The target is an HNH endonuclease.

Target sequence: MSNRLPCINPRCRRTAAAEKYPGSDEIICNGCYKSLPPALRQRWKTLTGRNRKLNRLHKKGAYRVPERNRQWWRISIRYDRAWTAFWLSLKLYFNQSETPVGIEDFLKENGIV

Starting minibinder: SEFWIEGLNAIAEANPGFSWREFARRVSLLEELSGYVSRREHDRYVAEILASGDPLAAAKRAVREARRRSQ

This is the structural model for those sequences.
Amino acid sequence: MSNRLPCINPRCRRTAAAEKYPGSDEIICNGCYKSLPPALRQRWKTLTGRNRKLNRLHKKGAYRVPERNRQWWRISIRYDRAWTAFWLSLKLYFNQSETPVGIEDFLKENGIV
Amino acid sequence: SEFWIEGLNAIAEANPGFSWREFARRVSLLEELSGYVSRREHDRYVAEILASGDPLAAAKRAVREARRRSQ
């Protein structure tokens, strides 16, 4: 049985090979990504920019400083939580009704803010 | 215990397909696990997870099991 991850949009039938996205339980296809409100797309860009920064720090050996092991631990946890919250936001976005779909309106309608 | 952080870092250094997404998920799961089990149990789980052929899946299973037992 192949390891396939379905697109986060429940109305989308696209899947991706899990090994292309190690460490991720979720994916979004390009078409569904382009359909997102600008605020959600900007959040994606911010998180992927953090990934690039972490990769640069890894190549420089920043995590090899023992005094900073706990700092790296905390950074990893915050990074994981930020992605988890983002995927939840996408899941909620794609499951909302046909009422207006702005991210602020969506959050208000669901009692999030 | 900081030795499991060193183990994860060593794996990240050796892995040509390294993903910070996966690394961060593993760390987060191990941190959550530490809230459910004793230190001795945590060390045992960590050793099993790091030796697993699929450490991410093993970590997820360990957390679900430990959470269930703590309830």

Nothing here was measured in a lab: every structure and every effect on binding is a model's prediction.

Would ordering L8→I give me a better binder than I have now? No, the prediction is an equivalent one. In the binder's first helix, L8 has no consistent contact with the target, while isoleucine rests against target W73. Binder E22 also picks up target P22, but these additions bring no clear benefit, and the starting design remains the reference.

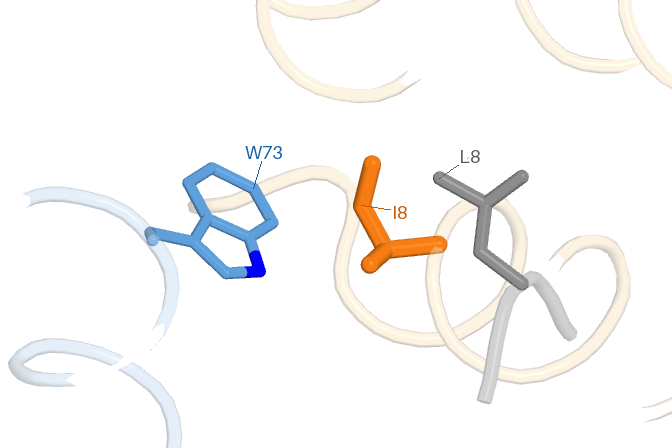
L8→I beside target W73, with the old side chain in gray, the new one in orange and target residues in blue. Each close-up shows one of several predicted models, with close polar atoms joined by dashes; a bond that most other predictions lack is treated as absent in the text.

I only have budget for variants that improve binding. Does V27→A qualify? It does; predicted binding goes up. In the second helix, valine touches target W73, S76 and I77, whereas alanine touches only I77. The binder shifts, bringing its E2, W4 and I5 to target R74, I77 and R70, respectively, and giving up some contacts at its positions 18, 20 and 22. The smaller side chain may let the helices settle more comfortably. This variant becomes the reference.

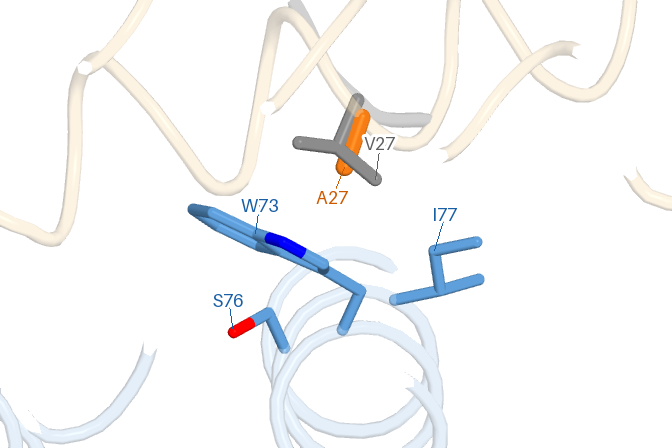
V27→A with target W73, S76 and I77.

Does A27→I weaken binding? Yes, according to the model. Isoleucine keeps target I77 and adds W73, and binder E13 gains contact with target R64. More contact need not mean a better fit: like valine, this branched side chain probably takes up too much room between the helices. Alanine stays.

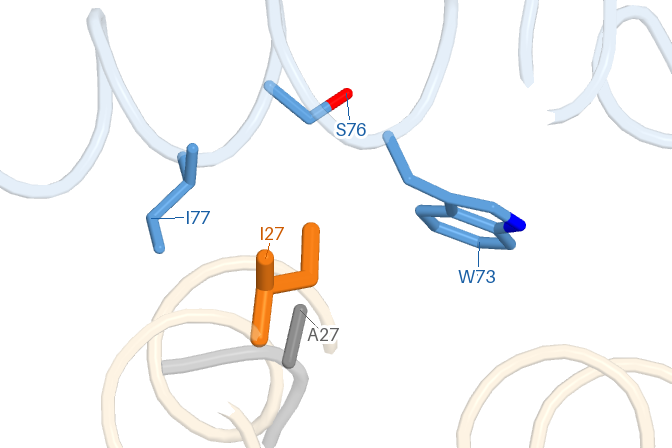
A27→I with target W73, S76 and I77.

Would A12→E with A24→L be a gain or a loss for binding? A large predicted loss. In the reference, A12 in the first helix lies against target Y63, and A24 in the second against target S76. The variant cannot be placed reliably, so its contacts are unknown. Added charge or bulk could disturb these close approaches, but the trial cannot separate the two substitutions. Neither is kept.

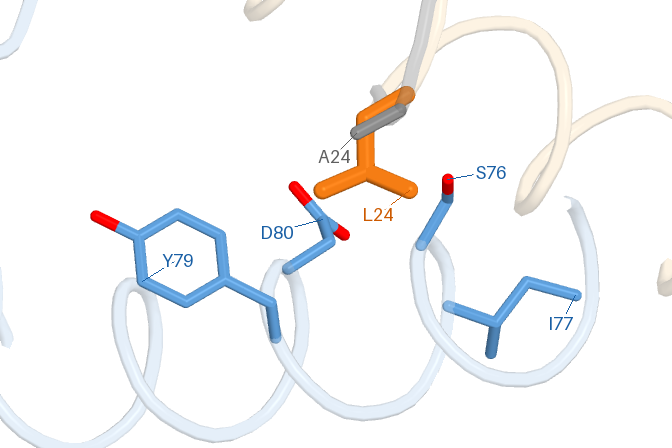
A24→L overlaid on the reference pose, with target S76, I77, Y79 and D80.

Would ordering A27→L get me a better binder? No, it is expected to be much worse. Alanine fits against target I77, but with leucine the model finds no convincing bound arrangement. Together with the valine and isoleucine results, this suggests that space is tight at position 27.

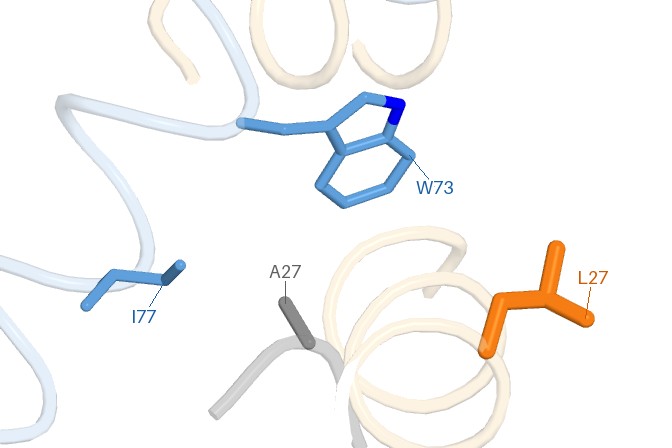
A27→L overlaid on the reference pose, with target W73 and I77.

If I can only pay for improvements, does I5→D qualify? It doesn't; predicted binding falls sharply. I5, in the first helix, leans on target R70. Aspartate might seem a natural partner for arginine, yet the variant has no dependable pose. One plausible reason is that this spot needs nonpolar packing along the arginine's stem, which a short, charged side chain supplies poorly.

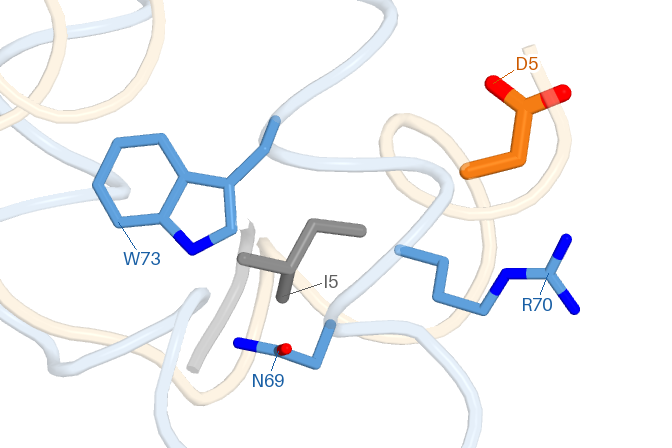
I5→D overlaid on the reference pose, with target N69, R70 and W73.

Does W4→I weaken binding? Yes, it is predicted to. From the first helix, tryptophan spans target W73 and I77, while isoleucine holds on to neither. The broad ring seems necessary to reach this hydrophobic patch. A new contact between binder E22 and target G23 does not make up the difference, so W4 stays.

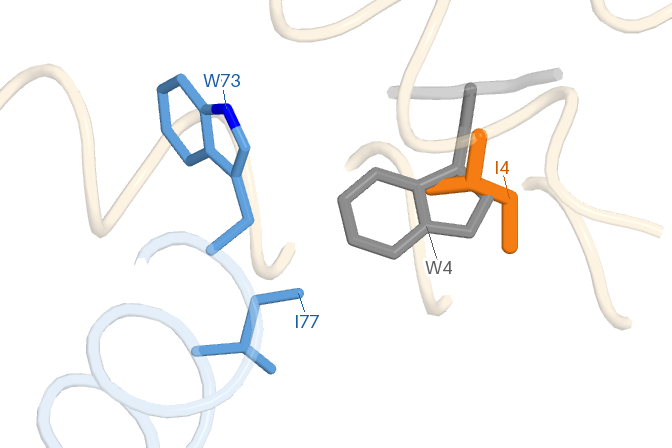
W4→I with target W73 and I77.

Would F23→Y be a gain or a loss? A heavy loss in modelled binding. F23, in the second helix, nestles against target H58 and W73, and with tyrosine the binder's placement becomes uncertain. The only chemical difference is a hydroxyl group, which may lack either room or a hydrogen-bond partner here.

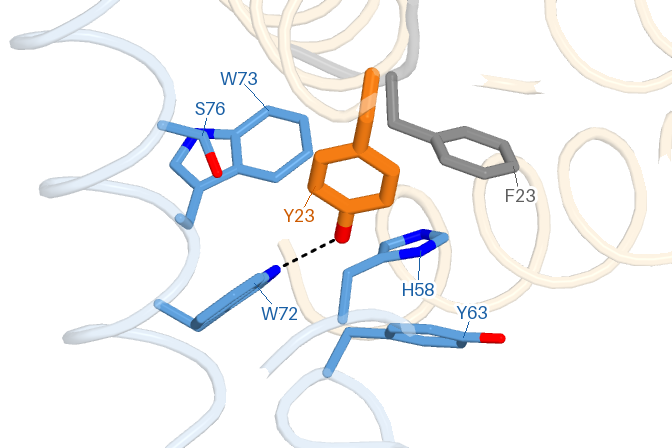
F23→Y with target H58, Y63, W72, W73 and S76.

Would ordering E2→D improve on my current binder? No, the two are predicted to be about equal. In the loop at the binder's N-terminus, either acid touches target R70 and forms salt bridges with R70 and R74. The shorter side chain apparently still brings its charge close enough. The reference keeps E2.

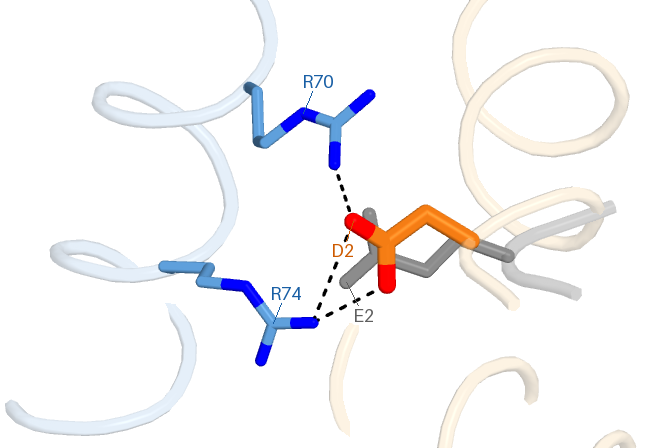
E2→D with target R70 and R74.

Does L8→W with F23→V earn a place in a budget reserved for improvements? No; computed binding drops steeply. Position 8 touches target W73 before and after, while valine at 23 keeps target H58 but loses W73. Binder E13 gains a hydrogen bond to target Y63. Losing the phenyl ring is a plausible cost, though the bulky tryptophan could also be responsible. Both substitutions are dropped.

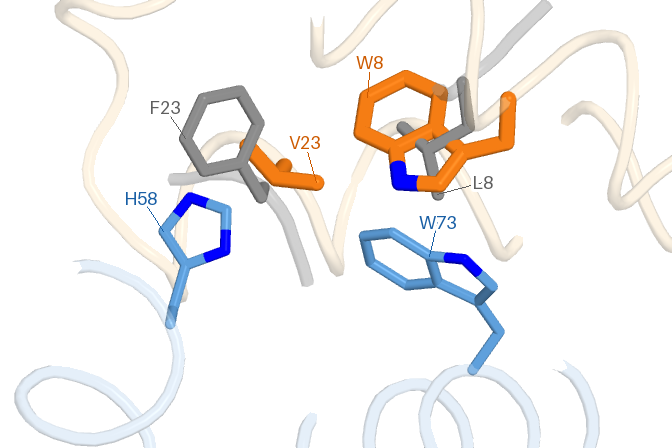
L8→W and F23→V with target H58 and W73.

Does L8→I with F18→L weaken binding? No, the model says it strengthens it. Isoleucine keeps leucine's contact with target W73. In the loop between the first two helices, F18 only grazes target H58, and its replacement has no lasting contact. These contacts don't explain the gain. L8→I alone was neutral, but that was before V27→A, so the credit stays with the pair. Both enter the reference.

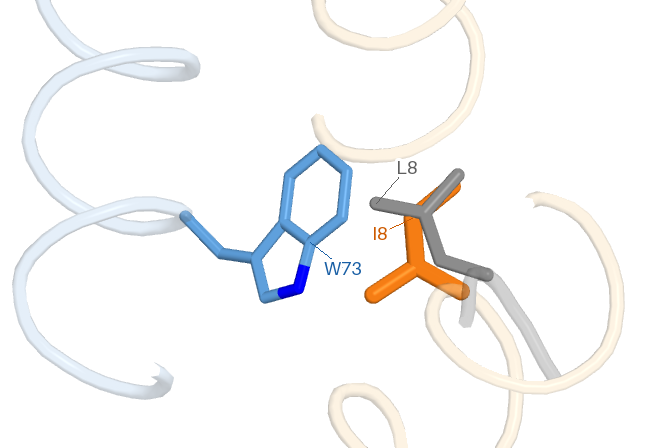
L8→I with target W73.

Would A27→I with S28→A help or hurt binding? It would hurt badly, by prediction. Isoleucine again reaches target W73 as well as I77. Next door, alanine touches target D80 but cannot make serine's hydrogen bond to it. Binder F23 loses target W73, and the salt bridge to target D80 passes from binder R25 to R21. Crowding and the missing hydrogen bond may both contribute, and the reference is unchanged.

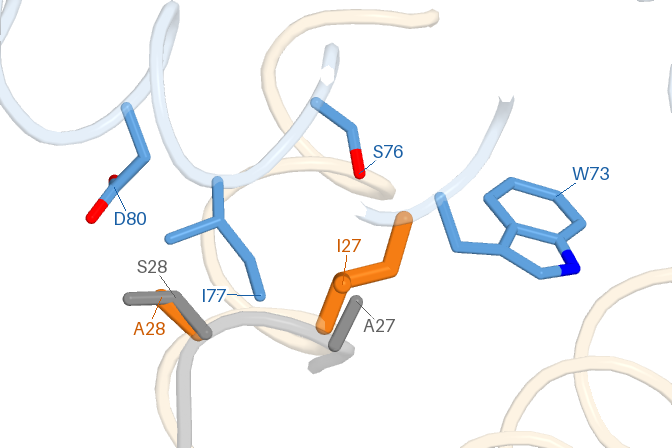
A27→I and S28→A with target W73, S76, I77 and D80.

Would ordering A27→L with E31→D give me a better binder? No, a far worse one is expected. In the reference, both second-helix positions touch target I77, and E31 forms a salt bridge with target R81. The variant yields no trustworthy pose. Leucine at 27 had that effect alone in an earlier reference, so this says little about the shorter acid.

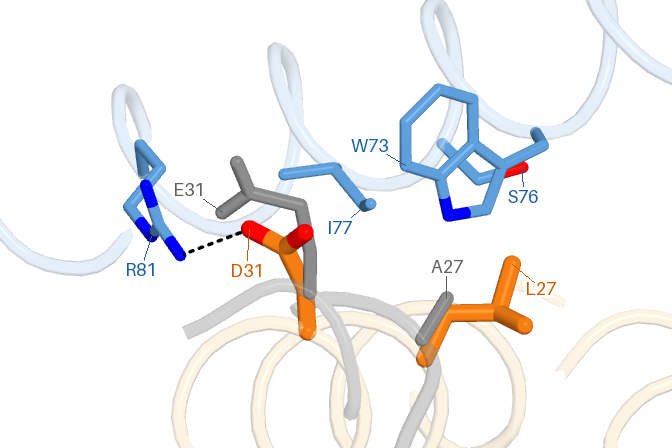
A27→L and E31→D with target W73, S76, I77 and R81.

My budget covers only stronger binders. Does W20→F qualify? Yes; predicted binding rises. Near the start of the second helix, phenylalanine keeps tryptophan's contacts with target L54, N55, H58, W72, S76 and Y79, along with the backbone hydrogen bond to N55. It gives up target N51 and a hydrogen bond to S76, while binder L18 gains a backbone hydrogen bond to target H58. The smaller ring may sit more easily in this pocket and let the loop approach. F20 joins the reference.

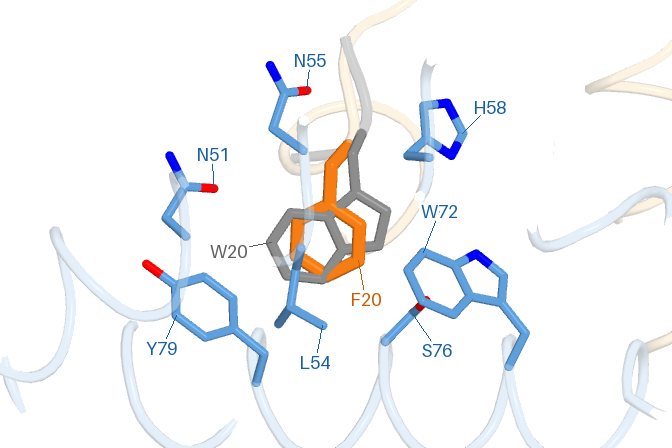
W20→F with target N51, L54, N55, H58, W72, S76 and Y79.

Does I5→L weaken binding? No, modelled binding looks unaffected. Leucine keeps target R70 and adds W73. Elsewhere, binder E31 gains a salt bridge to target R74, and binder L18 loses its hydrogen bond to target H58. Either hydrophobic side chain seems to serve where aspartate did not, and I5 is retained.

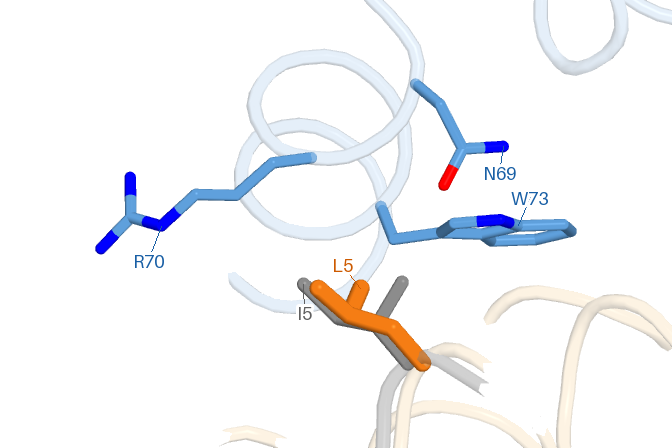
I5→L with target N69, R70 and W73.

Would F20→T with R25→Y be a gain or a loss? A predicted loss. Threonine hydrogen-bonds to target L54 and N55 but no longer reaches H58, W72, S76 or Y79. Farther along the second helix, tyrosine merely brushes target D80, where arginine made a salt bridge. The new polar contacts probably cannot repay the lost packing and charge pairing, though each substitution's share is unknown. Neither is carried forward.

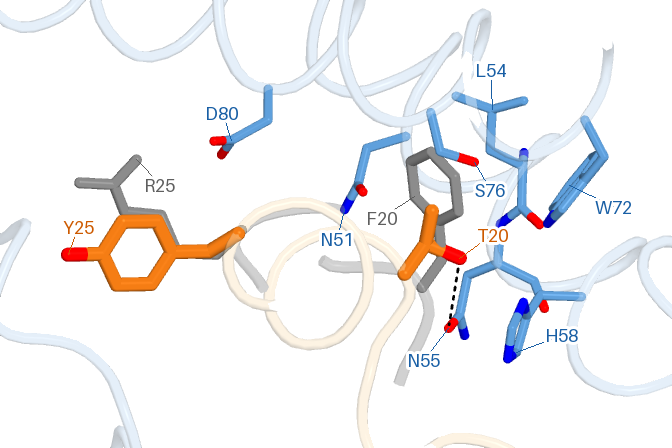
F20→T and R25→Y with target N51, L54, N55, H58, W72, S76 and D80.

Would ordering A24→L give me a better binder than I have now? No, the model expects a worse one. Leucine extends alanine's contact with target S76 to Y79 and D80. However, binder F20 loses its backbone hydrogen bond to target N55, and binder E2 and A12 lose packing against target R70 and W73, respectively. The extra bulk may nudge other parts of the interface out of place.

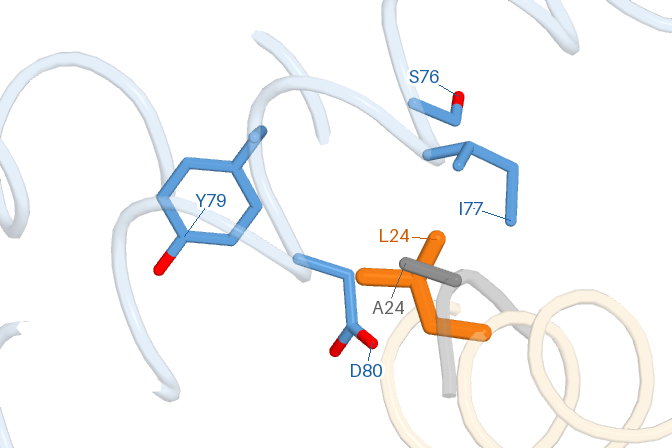
A24→L with target S76, I77, Y79 and D80.

The best design overall carries L8→I, F18→L, W20→F and V27→A, and is predicted to bind far better than the start.

Final sequence: SEFWIEGINAIAEANPGLSFREFARRASLLEELSGYVSRREHDRYVAEILASGDPLAAAKRAVREARRRSQ

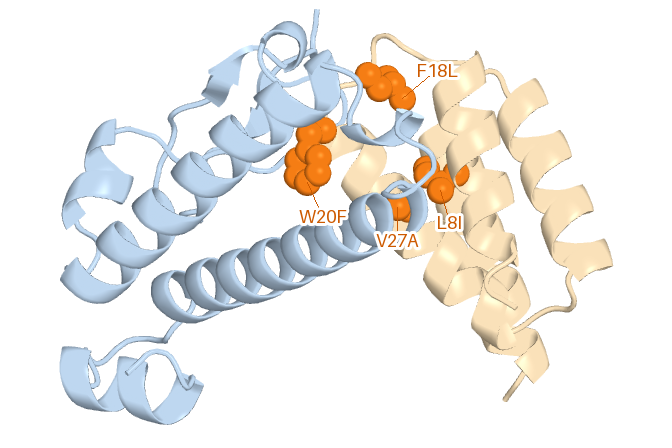
The whole final complex, with the target in pale blue, the binder in pale orange and side chains that differ from the start as orange spheres.

Against this target, the predictions favor aromatic side chains where there is space to fill and small ones where the helices draw close. Binder W4 covers target W73 and I77, F23 lies against target H58 and W73, and F20 fills the pocket lined by target L54, W72 and Y79, where it does better than tryptophan. Alanine is preferred at binder positions 24 and 27, opposite target S76 and I77. Isoleucine or leucine suits positions 5 and 8, with I8 and L18 favored as a pair.

Around that core, the favored design matches the target's charges. Either acid at binder position 2 pairs with target R70 and R74. Binder R25 and S28 engage target D80, and binder E31 meets target R81, although these three were only changed alongside other residues.

The predictions argue against bulk at binder positions 24 and 27, aspartate at 5, tyrosine at 23 and trading the aromatic anchors for smaller, nonaromatic side chains. They reward a side chain that fits its space over one that simply touches more of the target.